# Mutating a minibinder against an rRNA methyltransferase

The target is an rRNA adenine N-6-methyltransferase family protein from Bacillales.

Target sequence: MANIPFSITTPILRMLMDAPASSFQRAALILDYGAAKGLTVRLIRHPRLLIWRTGFDIELVKLIPRRYFAPPPSVDTAMVLIRRKAQPPVAPKHSHTFAALAEYALKRPDLPLHAALQGIFTPPQMKHLVRCLGISRDIPACALNERQWGIVFQTMLERVESYRWPRPQRKK

Starting binder sequence: PDFVLIIPFSLWPDSPDGDGPAVVPFDEGRSVQVRRGNTTLSVEYDPELDNFTIRIRSDRYRNDFRYVDGELTVRSTRIDDDD

Computed backbone of the complex, before any changes:
């Protein structure tokens, strides 16, 4: 069963990656192995993870089994490196709008893409979008990576009237 | 800070209750030493090579983490060992 995303909402990760004034360029973390895997999963189910991976490269470097510590922790761990992207697919000035898209589209992350984006993209706009992405409209929303979500976002800015854009939700 | 090292509380032996993770920012220095209770964390960082060494020392344990050329090695010993 997939790991619960609780670990990716820990206060320290939020302090590091959610802060708009943060200036850090690189971070090395020793995390619970489950947390490390949650940050680097292929399927992006959680809006916050999408937002983080849009701005940062996150790499699970190495599993560190619990036996390598004295005293051993209760779980295996891993080293994770986080590097701020020099050229993120979403410009920082658009960060709130992108967060709104992420929350909207990943509310039900297993929906087909066309259903997850219903209400924002019209059927002709969806047809254009999936052609640009080179994918099926039926691919689950969580199967798109952060680069593809950047294309979704850019297409929204270019072709979708702003009154259709998702509204920001109460979130910090 | 250009580089931040974060070690969660659960990996900090004998840490006092209520302490959060060790957060070690590196703005301009190459080495930092931090003490919490009877445990000392020492970090050496080479920003040109992106290499670092982390040493955690307490009365009872030694934990060394060495990240060199993209490879991490870890060594941990209990102090009553021959090491």
């Amino acid at each position: 069963m997939a790991n619960i995303p609780f670990s990716i909402t820990t206060p320290i990760l939020r302090m590091l990656m959610d802060a708009p004034a943060s200036s850090f360029q690189r971070a090395a973390l020793i995390l619970d192995y489950g947390a490390a895997k949650g940050l680097t999963v292929r399927l992006i189910r959680h809006p916050r993870l999408l937002i983080w991976r849009t701005g940062f490269d996150i790499e699970l470097v190495k599993l560190i089994p619990r036996r390598y510590f004295a005293p051993p922790p209760s779980v295996d761990t891993a080293m994770v490196l986080i590097r701020r992207k020099a050229q993120p697919p979403v410009a920082p000035k658009h960060s709130h709008t992108f967060a709104a898209l992420a929350e909207y589209a990943l509310k039900r992350p297993d929906l087909p893409l066309h259903a997850a984006l219903q209400g924002i993209f019209t059927p002709p706009q969806m047809k254009h979008l999936v052609r640009c992405l080179g994918i099926s409209r039926d691919i689950p929303a969580c199967a798109l990576n952060e680069r593809q979500w950047g294309i979704v976002f850019q297409t929204m800015l270019e072709r979708v009237e702003s009154y259709r854009w998702p509204r920001p939700q109460r979130k910090k | 800070p250009d580089f931040v090292l974060i070690i969660p509380f659960s990996l900090w032996p004998d840490s006092p209750d209520g302490d959060g993770p060790a957060v070690v920012p590196f703005d301009e220095g190459r080495s930092v030493q931090v003490r919490r209770g009877n445990t000392t964390l020492s970090v050496e960082y080479d920003p040109e090579l992106d290499n670092f060494t982390i040493r955690i020392r307490s009365d009872r344990y030694r934990n060394d983490f060495r990240y060199v050329d993209g490879e991490l090695t870890v060594r941990s010993t209990r102090i009553d060992d021959d090491d």

All structures here are computed rather than measured, so every effect on binding is a prediction.

1. The first mutant changes binder Phe3 to Met, Ile6 to Val and Ser10 to Gly. In strand 1, Phe3 rests on target Arg26, Ala27 and Ala28, while Ile6 touches target Ile12, Leu16 and Leu29 and forms backbone hydrogen bonds with Ala28 and Ile30. Ser10, in a loop, has no lasting contact. Predicted affinity decreases, and the starting design is retained. The mutant cannot be placed reliably on the target, and no single mutation can be blamed.

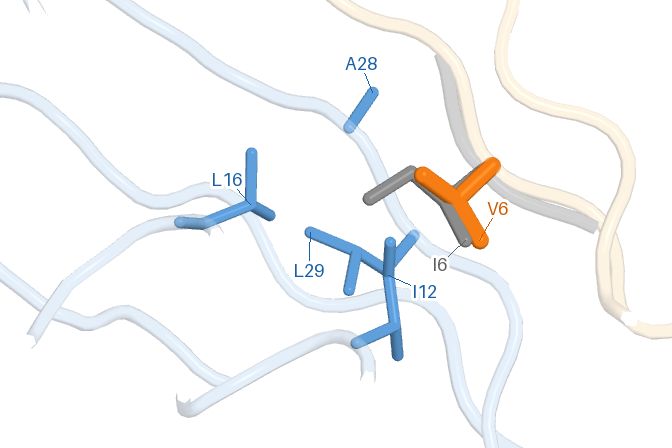
Binder Ile6 to Val, with the old side chain in gray, the new one in orange, and target Ile12, Leu16, Ala28 and Leu29 in blue. Here and below, any dashes link polar atoms that lie close in one sampled model; only those that persist from model to model count as bonds in the text.

2. Binder Asp50 to Glu lengthens a strand 5 side chain that forms a salt bridge with target Arg83. Predicted affinity is essentially unchanged, so Asp50 stays. Glu50 keeps the bridge and also touches target Arg26, while binder Pro1 gains a backbone hydrogen bond with target Phe24. Either acid appears able to reach this basic patch.

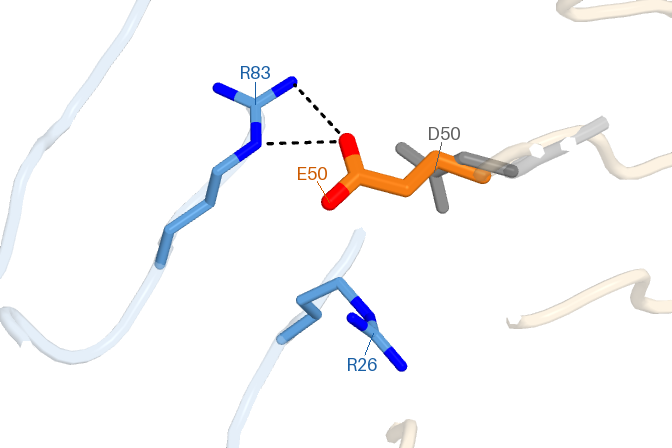
Binder Asp50 to Glu, beside target Arg26 and Arg83.

3. Binder Phe3 to Glu puts a charge in place of the ring lying on target Arg26, Ala27 and Ala28. The mutant is expected to be a weaker binder and is set aside. Its binding geometry is uncertain. Although an arginine is nearby, a carboxylate probably cannot replace nonpolar packing over the alanines, and it is costly to withdraw from water.

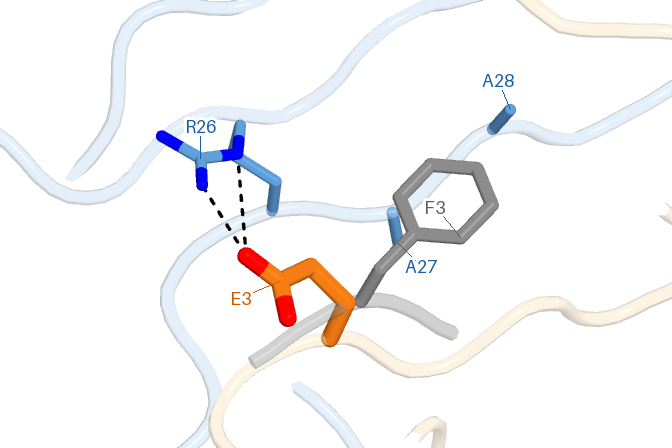
Binder Phe3 to Glu, with target Arg26, Ala27 and Ala28.

4. Binder Phe65 to Tyr adds a hydroxyl to a strand 6 ring that sits against target Ile30, Ile64 and Phe69. This mutant comes out behind in the prediction and is dropped. Tyr65 retains only Phe69. Binder Phe3 also loses target Ala27, binder Tyr61 loses target Pro71, and binder Asn63 no longer bonds to the backbone of target Ala70. A longer, more polar side chain seems to fit this hydrophobic patch poorly, disturbing its surroundings.

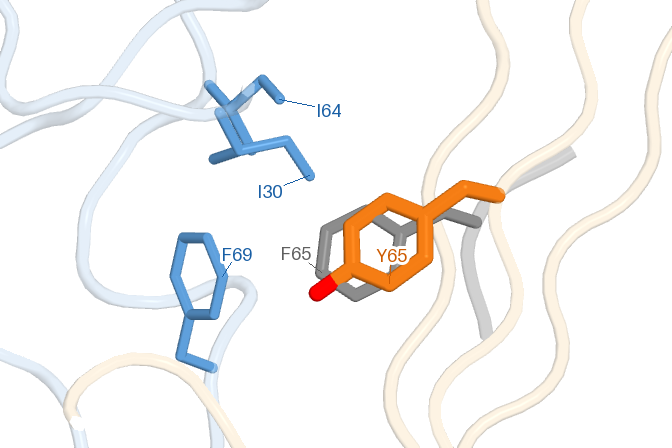
Binder Phe65 to Tyr, among target Ile30, Ile64 and Phe69.

5. This mutant combines binder Phe3 to Met, Asn63 to Val and Val74 to Met. Phe3 covers target Arg26 through Ala28, Asn63 in strand 6 hydrogen-bonds to the backbone of target Ala70, and Val74 in strand 7 touches target Ile64 and Tyr68. Predicted affinity decreases, and none is kept. On the target, Met3 loses Ala27, Val63 meets Tyr68 instead of Ala70, and Met74 shifts to Lys62. Binder Asn38 and Thr39 now bond to target Ala70, binder Ile54 replaces Phe52 on target Met79, and binder Tyr61 leaves target Ala70 and Pro71. The new contacts apparently do not repay those lost.

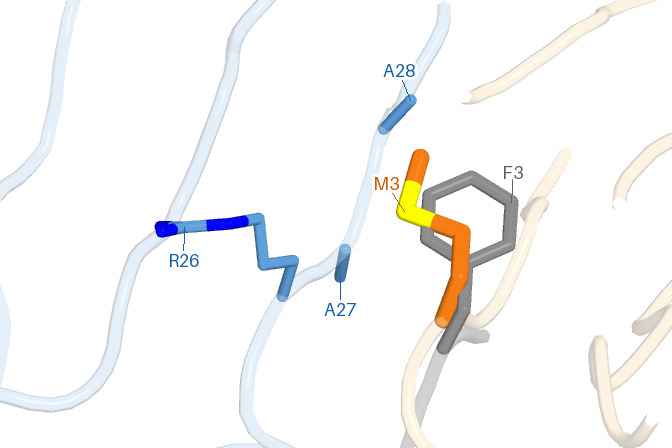
Binder Phe3 to Met, alongside target Arg26, Ala27 and Ala28.

6. Binder Phe3 to Ile, over target Arg26 through Ala28, is joined by Leu72 to Phe and Ser76 to Glu in strand 7. Leu72 touches target Lys62, Ile64 and Met79, with its backbone bonded to Lys62. Ser76 hydrogen-bonds to the backbone of target Tyr68 and touches Phe69 and Ala70. A weaker binder is expected, and the mutations are discarded. No dependable arrangement emerges. Crowding at position 72 and loss of the serine's bond are possible causes, but neither is isolated.

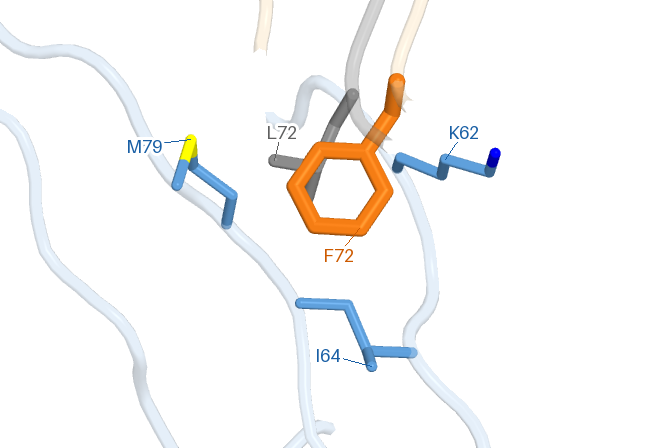
Binder Leu72 to Phe, overlaid on the earlier design's pose, with target Lys62, Ile64 and Met79.

7. The mutations here are binder Leu5 to Val, Phe52 to Tyr and Ser76 to Asp. Leu5 in strand 1 touches target Ala28, Phe52 in strand 5 touches target Ala28 and Met79, and Ser76 bonds to the backbone of target Tyr68. Predicted affinity decreases sharply, leaving the starting design in place. The modeled complex is too uncertain to give contacts. Added polarity against nonpolar surface may contribute, as may the shorter side chain at position 5.

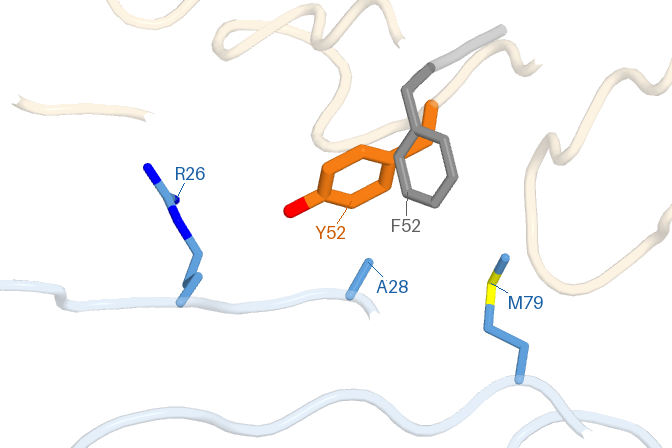
Binder Phe52 to Tyr, overlaid on the earlier design's pose, with target Arg26, Ala28 and Met79.

8. Binder Leu72 to Met alters only the side chain nestled against target Lys62, Ile64 and Met79. The mutant comes out behind in the prediction, and Leu72 remains. Its position on the target is poorly defined. Since methionine is also hydrophobic, leucine's compact, branched shape may be what matters, which would also fit the result with phenylalanine in mutant 6.

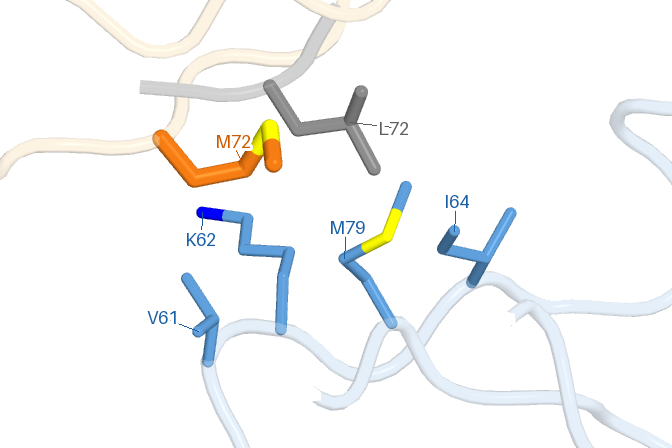
Binder Leu72 to Met, near target Val61, Lys62, Ile64 and Met79.

9. Binder Tyr67 to Phe removes the hydroxyl from a strand 6 ring that leans on target Leu81. Predicted affinity decreases, so the tyrosine is retained. Phe67 still touches Leu81 and adds target Val61. These contacts do not explain the decline.

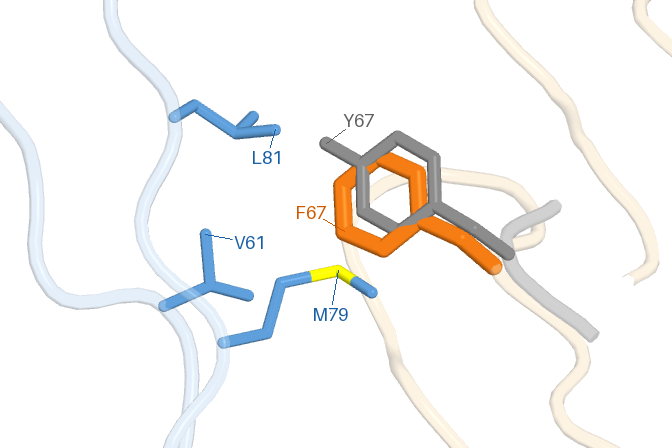
Binder Tyr67 to Phe, with target Val61, Met79 and Leu81.

10. Binder Phe65 to Leu replaces the ring on target Ile30, Ile64 and Phe69 with a smaller aliphatic group. The mutant is expected to be a much stronger binder and becomes the best design so far. Leu65 keeps Ile30 and Phe69 but gives up Ile64, and binder Phe3 loses target Ala27. Read beside the tyrosine mutant, which also lost Ile30, this suggests a tight nonpolar site where leucine settles with less strain than a ring.

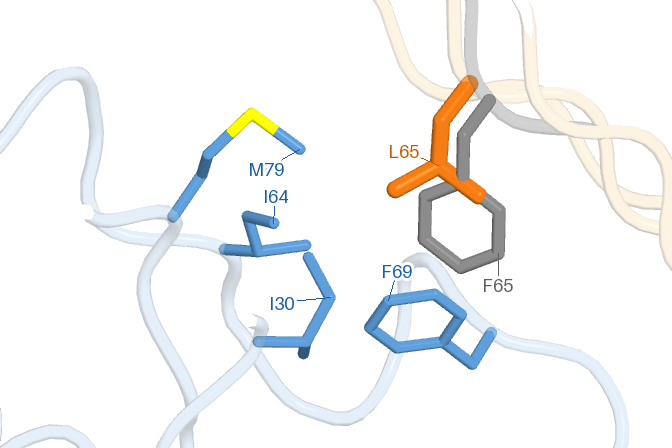
Binder Phe65 to Leu, among target Ile30, Ile64, Phe69 and Met79.

11. In the Leu65 design, binder Pro8 to Leu changes a loop residue that touches target Ile30. Predicted affinity decreases, and Pro8 stays. Leu8 lies against target Ile12 and Leu29 and makes a backbone hydrogen bond with Ile30, while binder Tyr67 loses a contact it had acquired with target Val61. Proline's rigidity may help hold the end of strand 1 in position.

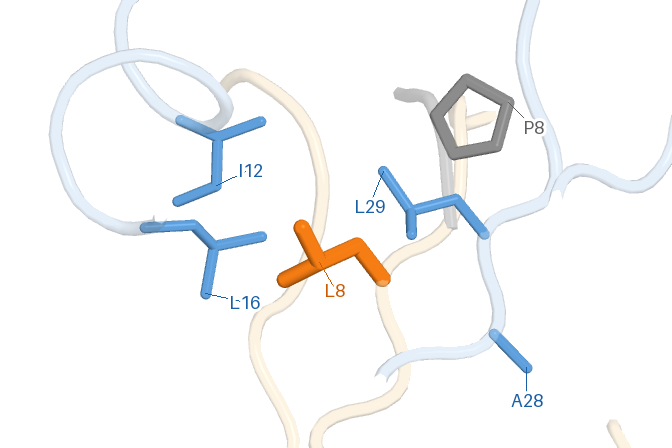
Binder Pro8 to Leu, with the old binder overlaid on the new pose, near target Ile12, Leu16, Ala28 and Leu29.

12. Binder Ile6 to Val, now alone, trims the side chain facing target Ile12, Leu16 and Leu29. The mutant comes out about level in the prediction and is not adopted. Val6 loses Leu16 but preserves the other packing and the backbone bonds to target Ala28 and Ile30. The extra carbon seems dispensable, hinting that mutant 1 suffered from its other mutations, though in a different background.

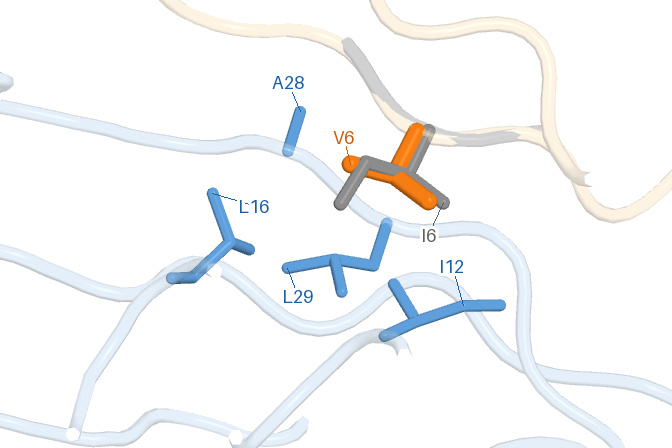
Binder Ile6 to Val, facing target Ile12, Leu16, Ala28 and Leu29.

13. This mutant carries binder Val4 to Trp, Leu5 to Trp and Tyr61 to Leu. Val4 pairs through its backbone with target Arg26 and Ala28, Leu5 touches Ala28, and Tyr61 in strand 6 covers target Ala70 and Pro71. A much weaker binder is expected, and all are discarded. Trp4 only grazes the target and loses its backbone bonds, Trp5 moves to target Ala27, and Leu61 keeps the tyrosine's partners. Binder Ile6 loses its bond to target Ile30, and binder Phe3 and Ser76 lose target Ala28 and Ala70, respectively. The bulky tryptophans probably pry the paired strands apart.

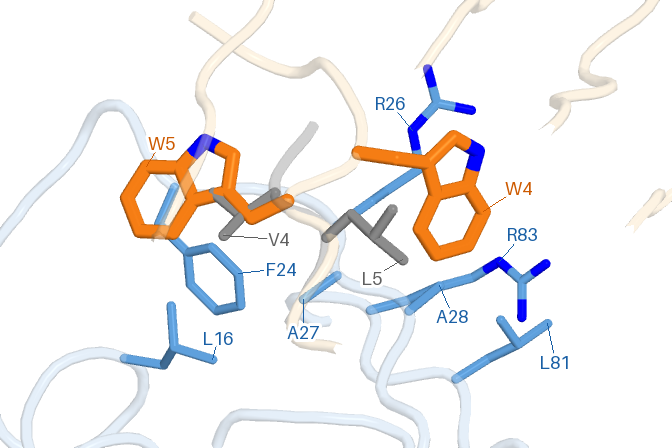
Binder Val4 to Trp and Leu5 to Trp, with target residues including Phe24, Arg26, Ala27 and Ala28.

14. Binder Ile6 to Val returns with Ile7 to Val and Phe26 to Leu. Ile6 faces target Ile12, Leu16 and Leu29, its strand neighbor Ile7 touches target Ile30, and Phe26 in strand 2 has no regular target partner. Predicted affinity increases, and all three enter the best design so far. Val6 again loses Leu16, Val7 only brushes Ile30, and binder Val23 gains target Ile12. Because Val6 alone was neutral, the gain likely involves the other mutations, perhaps through repacking that brings strand 2 toward the target.

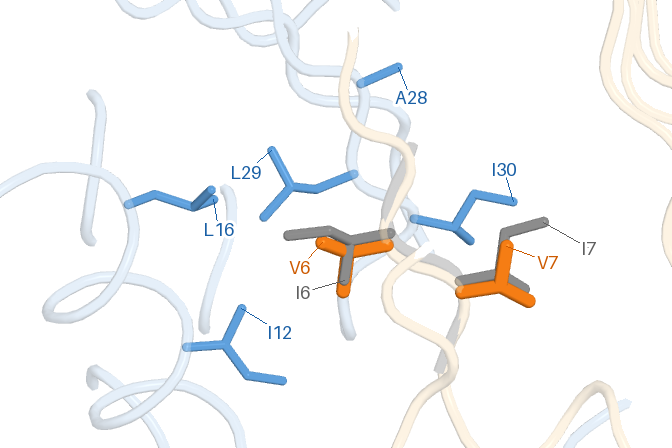
Binder Ile6 to Val and Ile7 to Val, with target Ile12, Leu16, Ala28, Leu29 and Ile30.

15. Binder Trp12 to Met changes a loop residue with no consistent target contact. The mutant comes out ahead in the prediction and is carried forward. Met12 has no steady partner either, but binder Pro1 gains target Phe24 and binder Leu11 gains target Pro73. Meanwhile binder Asp2 loses its backbone bond to target Gln25, and binder Val4 loses target Leu16. The benefit is presumably indirect, with a smaller residue letting the loop settle differently.

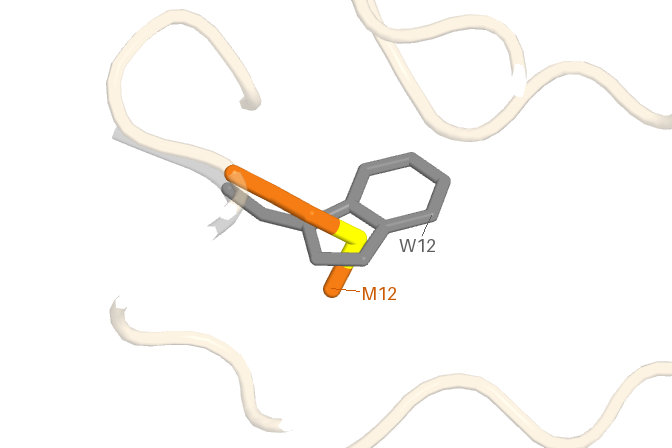
Binder Trp12 to Met, with no target residue near enough to be drawn.

16. Binder Val6 to Pro alters a residue that touches target Ile12 and Leu29 and pairs with the backbone of Ala28 and Ile30. Predicted affinity decreases steeply, so Val6 stays. Pro6 keeps the packing but loses the hydrogen bonds. Binder Pro1, Pro13 and Tyr45 lose target Phe24, Pro71 and Arg26, respectively, although binder Val4 regains target Leu16 and binder Ser10 bonds to target Asp32. Proline lacks an amide hydrogen, making broken strand pairing the likely cause.

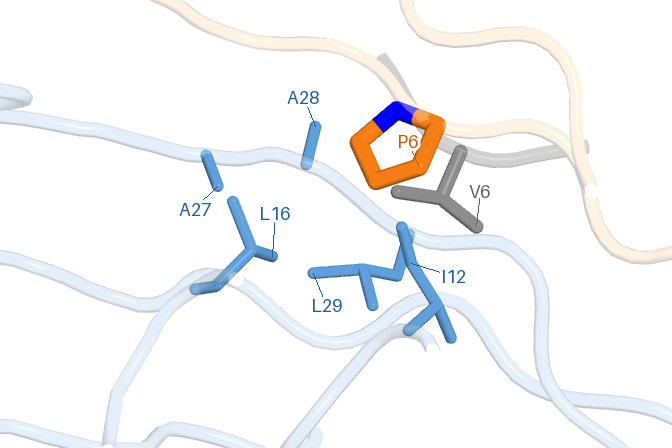
Binder Val6 to Pro, beside target Ile12, Leu16, Ala27, Ala28 and Leu29.

17. This mutant joins binder Val6 to Arg, Phe52 to Tyr and Leu65 to Lys. Val6 touches target Ile12 and Leu29, Phe52 now rests on target Ala28, Met79 and Leu81, and Leu65 meets target Ile30 and Phe69. It comes out far behind in the prediction and is not kept. No trustworthy complex is obtained. Burying charges in hydrophobic sites is probably costly, though Tyr52, shared with mutant 7, may also contribute.

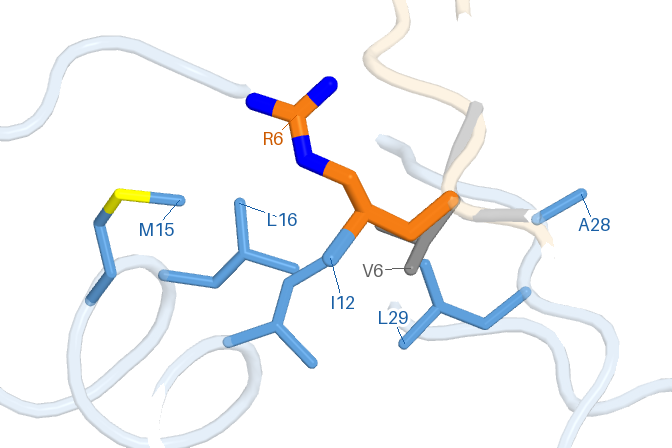
Binder Val6 to Arg, with target Ile12, Met15, Leu16, Ala28 and Leu29.

The best design overall is mutant 15, carrying Ile6 to Val, Ile7 to Val, Trp12 to Met, Phe26 to Leu and Phe65 to Leu. Its interface is modeled with confidence, and it is expected to be a much stronger binder than the starting design.

Final binder sequence: PDFVLVVPFSLMPDSPDGDGPAVVPLDEGRSVQVRRGNTTLSVEYDPELDNFTIRIRSDRYRNDLRYVDGELTVRSTRIDDDD

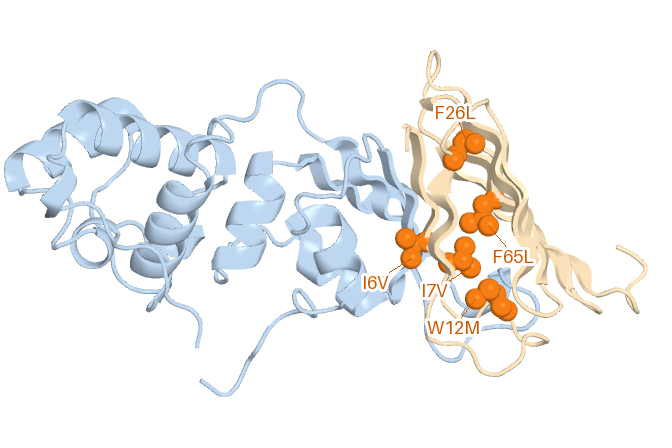
The whole final complex, with the target in pale blue, the binder in pale orange and side chains that differ from the start as orange spheres.

The predictions favor a binder whose first strand pairs with the target's, joining the backbones of binder positions 2, 4 and 6 to target Arg26, Ala28 and Ile30. Position 6 suits valine or isoleucine, which pack against target Ile12 and Leu29. Nearby, they favor nonpolar side chains of fitting size: above all binder Leu65 on target Ile30 and Phe69, along with binder Leu72 on target Ile64 and Met79 and binder Phe3 over target Arg26 and Ala28. Binder Pro8 and Tyr67 are preferred to the replacements tried.

Binder Phe52 and Val74 extend the hydrophobic surface, and binder Asn63 and Ser76 bond to the target backbone, though these positions were changed only in combination. At binder position 50, either acid pairs with target Arg83. Residues without direct contact, such as binder Met12, can also raise predicted affinity.

The predictions disfavor proline at binder position 6, glutamate at 3 and tyrosine at 65. Combined mutations also warn against tryptophans within the pairing strand and charged or polar groups in the hydrophobic sites. Overall, intact backbone pairing and well-fitted side chains appear to matter more than added bulk.